# Designing a minibinder for the PX domain of sorting nexin-32

This site on the PX domain of human sorting nexin-32 mixes oily and charged chemistry. Leucines and aromatic rings lie among lysine, arginine and glutamate side chains, spread over helices, a strand and loops. A binder has to cover the nonpolar surface while leaving those charges either a partner or access to water.

Every structure and outcome below comes from a computer prediction of the interface, not from measurement.

Target sequence: LQGDSSLQVEISDAVSERDKVKFTVQTKSCLPHFAQTEFSVVRQHEEFIWLHDAYVENEEYAGLIIPPAPPRPDFEASREKLQKLGEGDSSVTREEFAKMKQELEAEYLAIFKKTVAMHEVFLQRLAAHPTLRRDHNFFVFLEYGQDLS

Starting binder, a helical protein of 93 residues: NLLFIFEIIKESFSPEDQPRRFFFILLIEAILEKYFKKNLNVREKRSLYEFILAFYDFAEEKGISLDEFSPEVKELLEKNFEYLEKYLEEEEQ

Co-folded model of the target and the binder:
Amino acid sequence: LQGDSSLQVEISDAVSERDKVKFTVQTKSCLPHFAQTEFSVVRQHEEFIWLHDAYVENEEYAGLIIPPAPPRPDFEASREKLQKLGEGDSSVTREEFAKMKQELEAEYLAIFKKTVAMHEVFLQRLAAHPTLRRDHNFFVFLEYGQDLS
Amino acid sequence: NLLFIFEIIKESFSPEDQPRRFFFILLIEAILEKYFKKNLNVREKRSLYEFILAFYDFAEEKGISLDEFSPEVKELLEKNFEYLEKYLEEEEQ
């Protein structure tokens, strides 16, 4: 409540591009390291893995529980179903097509929302951790304006 | 025939809900990719042409850029539309 001056991270937007998801990571901070109090970057799943692996490989954090990496977004089943729907079997009625489309859309949206939530929780656990929140690679992940390698 | 399918597909589009917007784009891509690989008769070519026209009109109305599609589908869409337009003009002389 005291206007926690710490580090607040959320995923404010996400864009799906075929089998990739791009996450807009929004940060609000009053930590001295950051020149701005509000800023954002766009990150892909592989960059979350880069960050996770950097924590795991850092001997300074031996004995600390590193939040588990978020799973890779998996839209393969949805993509296969989209291809089958697009092929359009000659016997499919308008009503059947509409129902299949609605079910596939709902499934796609559920997977998308879960994927975003899992990536967000990973970052929020890092930001809430008294030690891990101070990590240099985490700061780079949050503010560096180009792809991470 | 494809026009009825397009009317149903339009229901997925939402300018404010990016995942629904992208789902619409993916579904359009899936339909087009199927038909680009098919050996089409005249009736099917006309149906596909009308589908593409409806899509272009909708895209202009809703501000959908062709850059939102995969580069491969964008290129094939443009080539096939040009081909179909010429083909159907010649059939209707």
């Amino acid at each position: 409540l005291q206007g926690d001056s710490s580090l607040q991270v959320e995923i404010s937007d996400a864009v799906s591009e075929r089998d990739k998801v791009k996450f807009t990571v929004q940060t609000k901070s009053c930590l001295p390291h950051f020149a701005q109090t509000e800023f954002s970057v766009v990150r892909q799943h592989e960059e979350f893995i880069w960050l996770h692996d950097a924590y795991v490989e850092n001997e300074e954090y031996a004995g600390l529980i590193i939040p588990p990496a978020p799973p890779r977004p998996d839209f393969e089943a949805s993509r296969e179903k989209l291809q089958k729907l697009g092929e359009g079997d000659s016997s499919v009625t308008r009503e059947e097509f509409a129902k299949m489309k609605q079910e596939l859309e709902a499934e796609y949206l559920a997977i998308f929302k879960k994927t975003v939530a899992m990536h967000e929780v990973f970052l929020q656990r890092l930001a809430a951790h008294p030690t891990l929140r101070r990590d240099h690679n985490f700061f780079v992940f949050l503010e560096y304006g180009q792809d991470l390698s | 025939n494809l026009l009825f399918i397009f009317e149903i597909i339009k229901e997925s589009f939402s300018p404010e809900d990016q995942p629904r917007r992208f789902f619409f784009i993916l579904l359009i891509e899936a339909i087009l990719e199927k038909y680009f690989k098919k050996n089409l008769n005249v009736r099917e070519k006309r149906s596909l042409y009308e589908f593409i026209l409806a899509f272009y009109d909708f895209a202009e109305e809703k501000g959908i850029s062709l850059d939102e599609f995969s580069p491969e589908v964008k290129e094939l869409l443009e080539k096939n539309f040009e081909y179909l337009e010429k083909y159907l003009e010649e059939e209707e002389q």

Each design is made from the best one so far, the incumbent, and compared with it. Edited residues always belong to the binder.

## 1. Ile9→Trp

Ile9, on the binder's first helix, rests against target Phe97. What happens when it becomes tryptophan?

Result: The design ranks far worse and is dropped. Trp9 reaches target Phe97 and Lys101, but binder Ile8 loses Phe97 and binder Leu27 loses target Leu82. The large ring probably disturbs the packing around it.

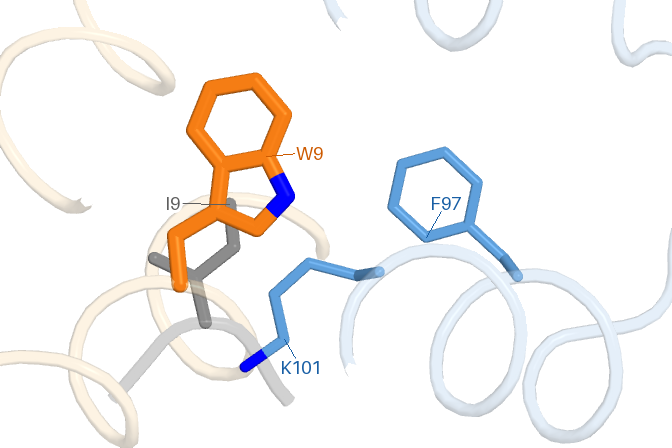
Ile9→Trp beside target Phe97 and Lys101, with the old side chain gray, the new one orange and target residues blue. Dashes in these pictures mark polar contacts in a single prediction; only those that persist from model to model count as bonds in the text.

## 2. Phe23→Ile

Phe23, on the second helix, lies among target Leu82, Lys101, Leu104, Glu105 and Tyr108. How does a smaller, branched side chain fare?

Result: The edit is predicted to be advantageous and gives a new incumbent. Ile23 trades target Lys101 and Leu104 for Leu109, while binder Phe22 and Leu26 now reach target Arg79. Less bulk may let the helix settle more comfortably while keeping this spot nonpolar.

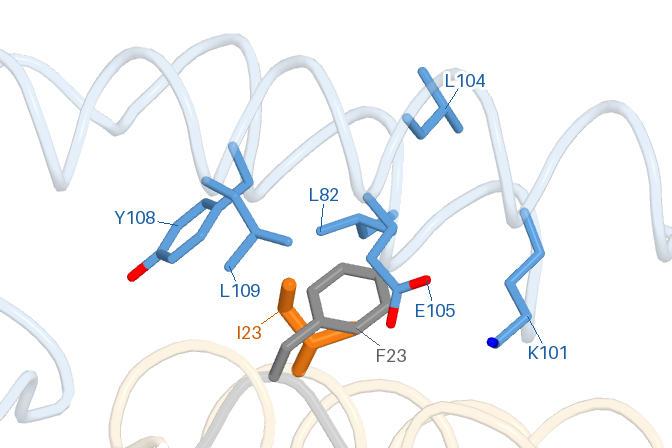
Phe23→Ile among target Leu82, Lys101, Leu104, Glu105, Tyr108 and Leu109.

## 3. Ile8→Lys, Ile23→Phe and Lys79→Glu

Ile8, on the first helix, touches target Arg94, Phe97 and Ala98, and Ile23 meets target Leu82, Glu105, Tyr108 and Leu109. Lys79, on the fourth helix, has no lasting contact. What do these edits do together?

Result: They rank far worse, so the incumbent stays. The binder shifts, Lys8 lacks the contact with target Arg94, and binder Ile9 leaves target Phe97. A charge in a nonpolar patch and the return of Phe23 are both plausible causes.

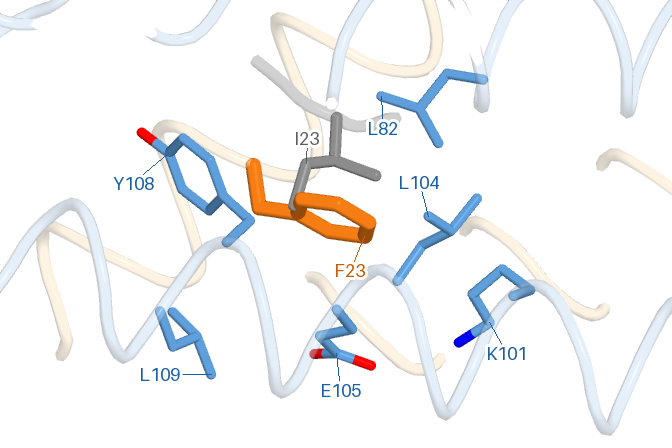
Ile23→Phe with target Leu82, Lys101, Leu104, Glu105, Tyr108 and Leu109.

## 4. Ser12→Asn

From the first helix, Ser12 hydrogen-bonds to target Lys101 and Glu105. Does a longer polar side chain change anything?

Result: The ranking hardly moves, and serine is retained. Asn12 keeps the bond to target Glu105, and a backbone hydrogen bond links binder Glu11 to target Lys101, perhaps making up for the lost one.

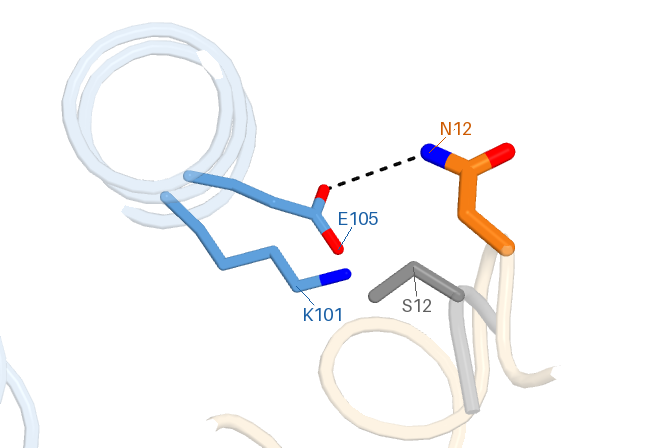
Ser12→Asn beside target Lys101 and Glu105.

## 5. Phe4→Asp

Phe4, early in the first helix, leans on target Arg94. What follows from exchanging its ring for an acid?

Result: This design ranks better and becomes the incumbent. Asp4 lies against the same arginine and other contacts are unchanged, so packing does not explain the gain. A negative charge may suit both the nearby arginine and the helix's amino-terminal end.

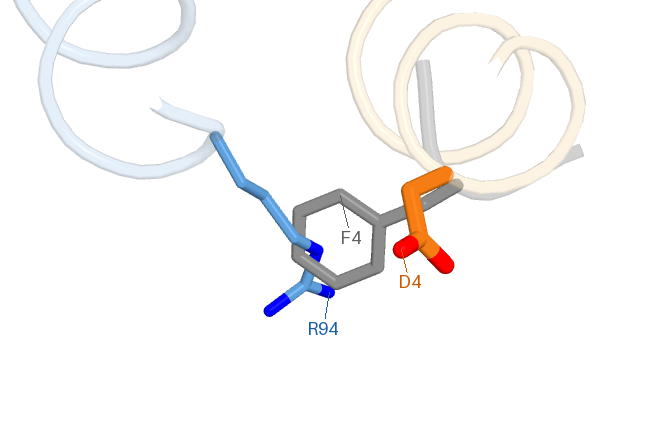
Phe4→Asp next to target Arg94.

## 6. Ile8→Val, Ile23→Phe and Val42→Ser

Ile8 contacts target Arg94, Phe97 and Ala98, while Ile23 contacts target Leu82, Glu105, Tyr108 and Leu109. Val42, on the third helix, has no consistent target partner. Where does this combination rank?

Result: It ranks worse and is set aside. Val8 keeps the old contacts and adds target Lys101, while Phe23 regains target Lys101 and Leu104 but loses Leu109. Design 2 makes phenylalanine the likeliest cause, though it is not isolated here.

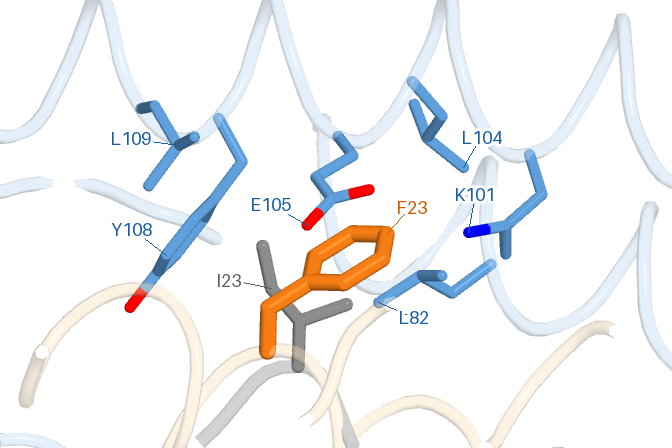
Ile23→Phe amid target Leu82, Lys101, Leu104, Glu105, Tyr108 and Leu109.

## 7. Asp4→Gln, Ile8→Asn and Arg20→Phe

Asp4 and Ile8 both touch target Arg94, and Ile8 also covers target Phe97 and Ala98. Arg20, on the second helix, forms a salt bridge with target Glu105 and lies along Leu109. How does the interface respond?

Result: The set is predicted to be severely damaging and is discarded. The binder cannot be placed reliably, so its new contacts are unknown. Losing complementary charges and a nonpolar contact could each contribute.

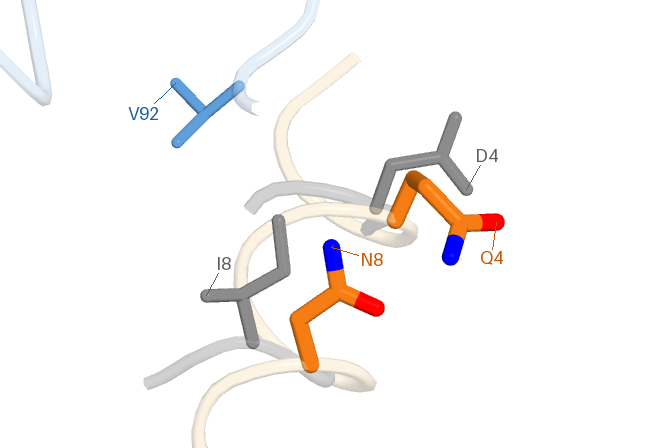
Ile8→Asn and Asp4→Gln with target Val92, the earlier binder overlaid on the new pose.

## 8. Ile9→Asp, Arg20→Val and Lys34→Ser

Ile9 meets target Phe97, and Arg20 meets target Glu105 and Leu109. Lys34, late in the second helix, touches target Glu87 and hydrogen-bonds to the Gly88 backbone. What is the joint effect?

Result: The design ranks far worse, and none of its edits is kept. Asp9 leaves target Phe97 for a salt bridge with Lys101, Val20 cannot pair with the charge of target Glu105, and Ser34 only grazes target Gly86 and Glu87. The new ion pair apparently cannot offset the combined losses.

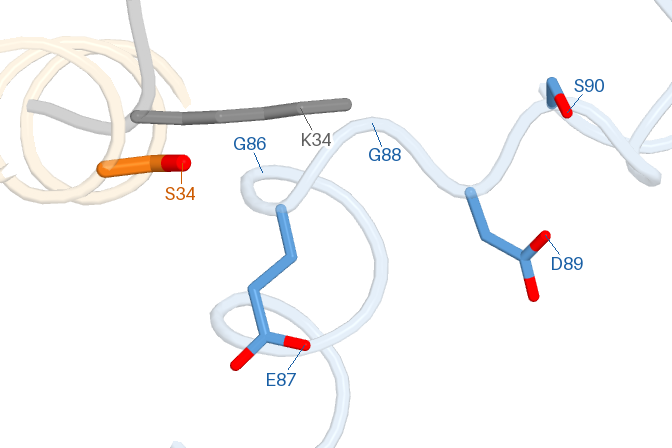
Lys34→Ser near target Gly86, Glu87, Gly88, Asp89 and Ser90.

## 9. Ile5→Tyr

Ile5, on the first helix, sits against target Phe97. How does a ring bearing a hydroxyl compare?

Result: Tyrosine is predicted to be tolerated, ranking about level, and is not adopted. It keeps target Phe97 and hydrogen-bonds to the Val92 backbone. Meanwhile binder Leu26 loses target Leu82, which may cancel any benefit.

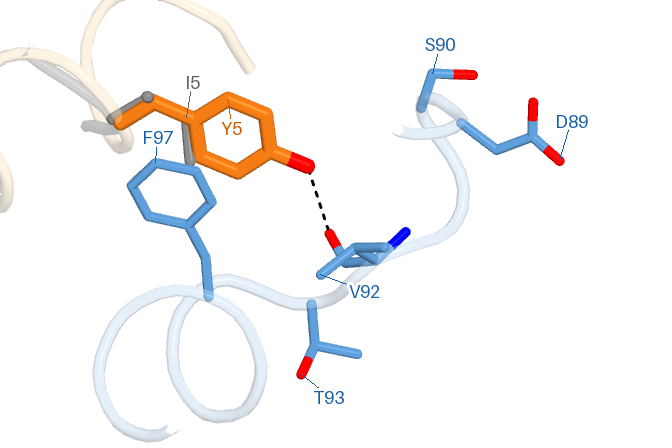
Ile5→Tyr with target Asp89, Ser90, Val92, Thr93 and Phe97.

## 10. Ser70→Lys

Ser70, in a binder loop, just brushes target Arg18. What does a long, basic side chain do here?

Result: The design ranks about the same, leaving the incumbent in place. Lys70 lies against target Arg18, but repulsion between like charges may offset the closer contact.

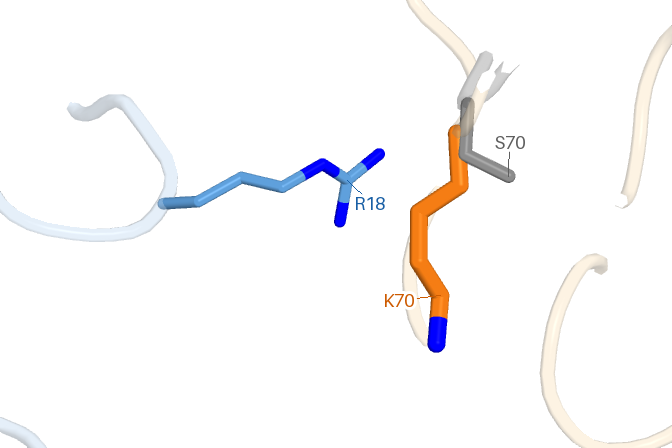
Ser70→Lys beside target Arg18.

## 11. Leu27→Val

Leu27, midway along the second helix, reaches target Leu82 and Lys101. What comes of shortening it?

Result: Valine ranks worse, so leucine stays. Val27 only skims target Leu82 and Gly86, and binder Arg20 loses its salt bridge to target Glu105. Leucine's length seems necessary to span the gap.

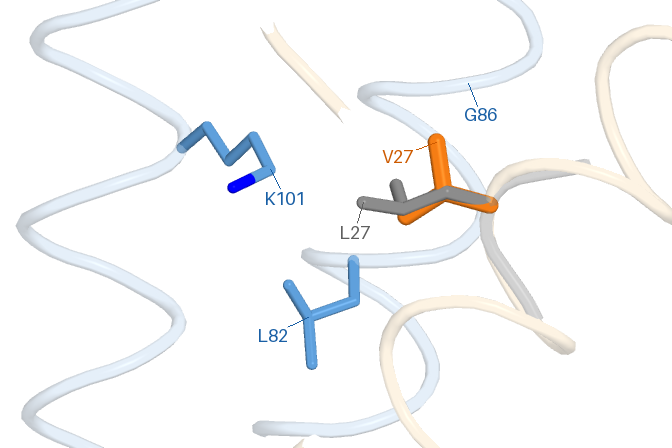
Leu27→Val with target Leu82, Gly86 and Lys101.

## 12. Ile8→Val, Gln18→Ser and Lys34→Asn

Ile8 covers target Arg94, Phe97 and Ala98. Gln18, early in the second helix, touches Val15 on the target's strand, and Lys34 meets target Glu87 and Gly88. How do smaller residues at all three fare?

Result: They rank slightly better and are all carried forward. Val8 preserves the packing, Ser18 adds a hydrogen bond to the backbone of target Ser16, and Asn34 keeps target Glu87 without the Gly88 bond. The new bond may help, but no single edit can be credited.

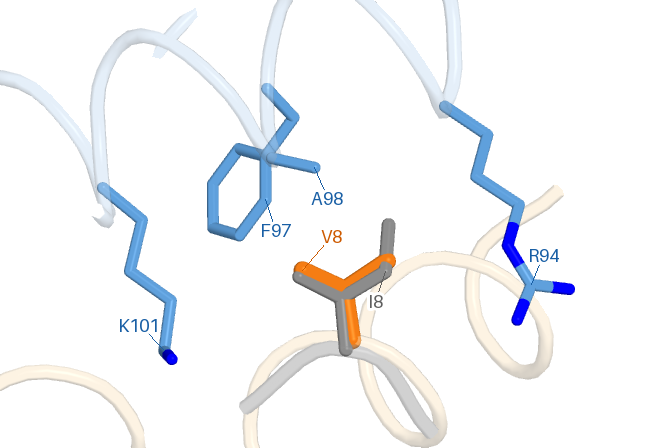
Ile8→Val among target Arg94, Phe97, Ala98 and Lys101.

## 13. Ser12→Trp, Pro19→Leu and Ala30→Ser

Ser12 bonds to target Lys101 and Glu105. On the second helix, Pro19 nestles against target Tyr108, Leu109 and Phe112, and Ala30 against target Gln83 and Gly86. What happens when all three change?

Result: The design ranks far worse and is abandoned, with no dependable binding arrangement to inspect. Tryptophan may crowd a polar spot, or leucine may spoil proline's close fit, but these effects cannot be separated.

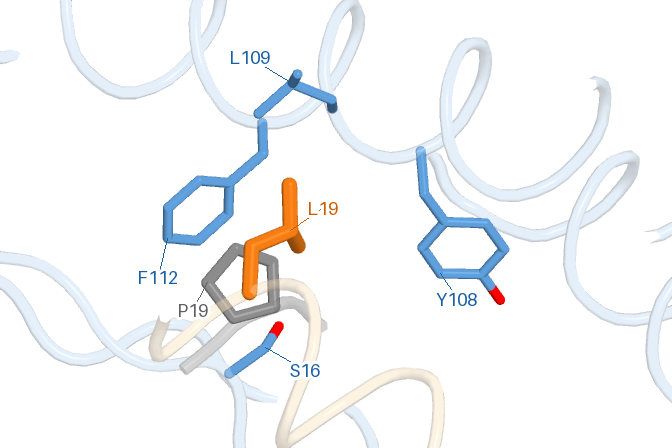
Pro19→Leu with target Ser16, Tyr108, Leu109 and Phe112.

## 14. Ala30→Asn

Ala30 faces target Gln83 and Gly86. How does an amide compare with its methyl group?

Result: The edit is predicted to be neutral, and alanine remains. Asn30 touches target Leu82 and the binder's amino terminus reaches target Asp89, while binder Ile23 loses target Leu82 and Leu109. Gains and losses appear to balance.

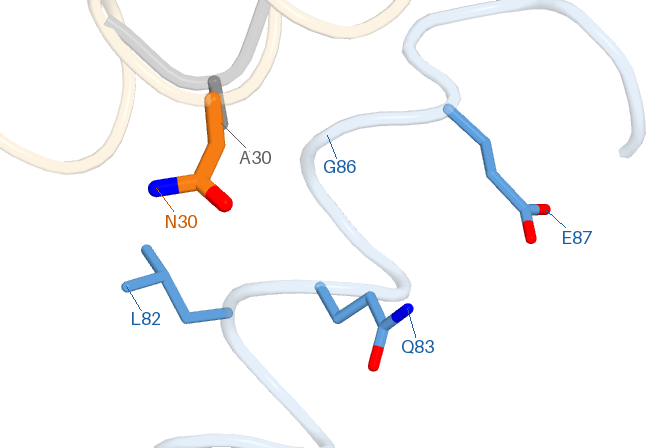
Ala30→Asn near target Leu82, Gln83, Gly86 and Glu87.

## 15. Asn1→Gly, Ile5→His and Ser70→Lys

Asn1, at the binder's tip, makes no persistent contact. Ile5 rests on target Phe97, and Ser70 scarcely reaches target Arg18. Where do these edits leave the design?

Result: It ranks slightly better and takes over as incumbent. His5 keeps target Phe97, touches Val92 and hydrogen-bonds to its backbone. Lys70 meets target Arg18, and binder Leu27 gains target Leu85 and Leu104. Lys70 alone was neutral earlier, as was tyrosine with a similar bond, so the source of this small gain is uncertain.

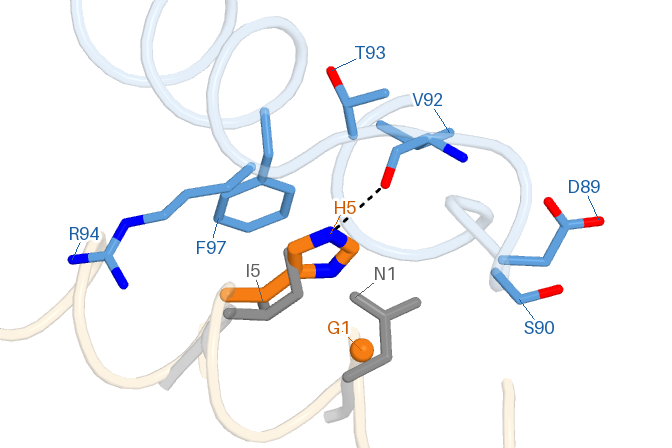
Ile5→His and Asn1→Gly with target Asp89, Ser90, Val92, Thr93, Arg94 and Phe97.

## 16. Arg20→Trp

In the incumbent, Arg20 lies along target Leu109. What does tryptophan do in its place?

Result: The edit is predicted to be severely damaging and is rejected. No trustworthy placement of the binder emerges. A rigid ring may not fit where the flexible arginine does, and it removes a positive charge that pairs with target Glu105 in earlier designs.

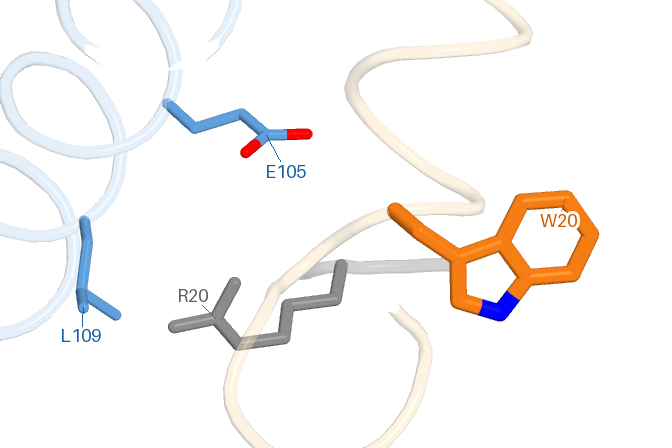
Arg20→Trp beside target Glu105 and Leu109.

## 17. Ser18→Leu

Ser18 hydrogen-bonds to the backbone of target Ser16. How does a nonpolar side chain fare beside this strand?

Result: Leucine ranks far worse, and serine stays. Leu18 touches target Asp13, Ala14 and Val15, but the hydrogen bond is gone and binder Pro19 loses target Tyr108. Since glutamine is also accommodated here, the strand's edge probably prefers a polar neighbor.

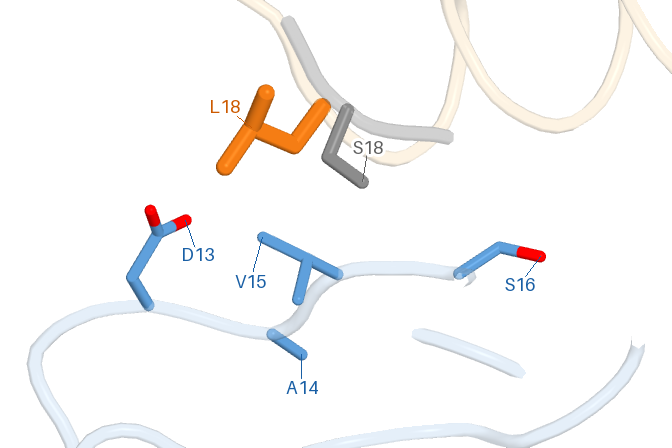
Ser18→Leu along target Asp13, Ala14, Val15 and Ser16.

## The best design

Design 15 is the best overall, ranking far better than the start, with a confidently predicted interface. It carries Asn1→Gly, Phe4→Asp, Ile5→His, Ile8→Val, Gln18→Ser, Phe23→Ile, Lys34→Asn and Ser70→Lys.

Final sequence: GLLDHFEVIKESFSPEDSPRRFIFILLIEAILENYFKKNLNVREKRSLYEFILAFYDFAEEKGISLDEFKPEVKELLEKNFEYLEKYLEEEEQ

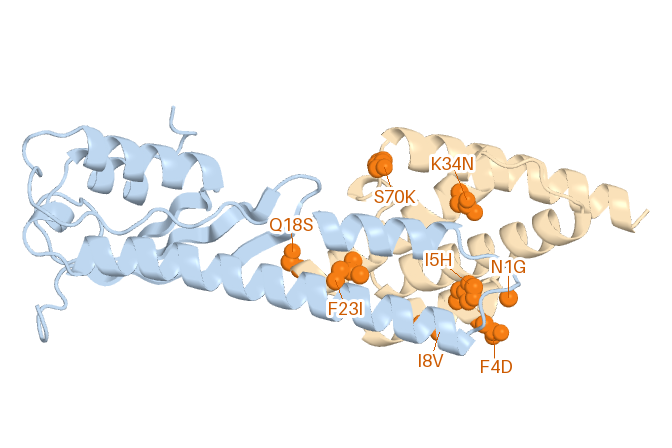
The final complex, with the target pale blue, the binder pale orange and side chains that differ from the start as orange spheres.

## What this target wants from a binder

On the first helix, the predictions favor modest aliphatic side chains at positions 8 and 9 against target Phe97, with polar residues around them. Asp4 forms a salt bridge with target Arg94 in the final model, and Ser12 bonds to target Lys101 and Glu105. Position 5 accepts isoleucine or a hydrogen-bonding ring.

On the second helix, they favor isoleucine over phenylalanine at 23, near target Tyr108 and Leu109, and leucine over valine at 27, reaching target Leu82. They also favor a polar residue at 18 and arginine at 20. Pro19 fits against target Tyr108, Leu109 and Phe112, though it is never edited alone.

The predictions argue against tryptophan at 9 or 20 and leucine at 18. Less certainly, because the evidence comes from combined edits, they also argue against charged or polar residues at 8 and 9.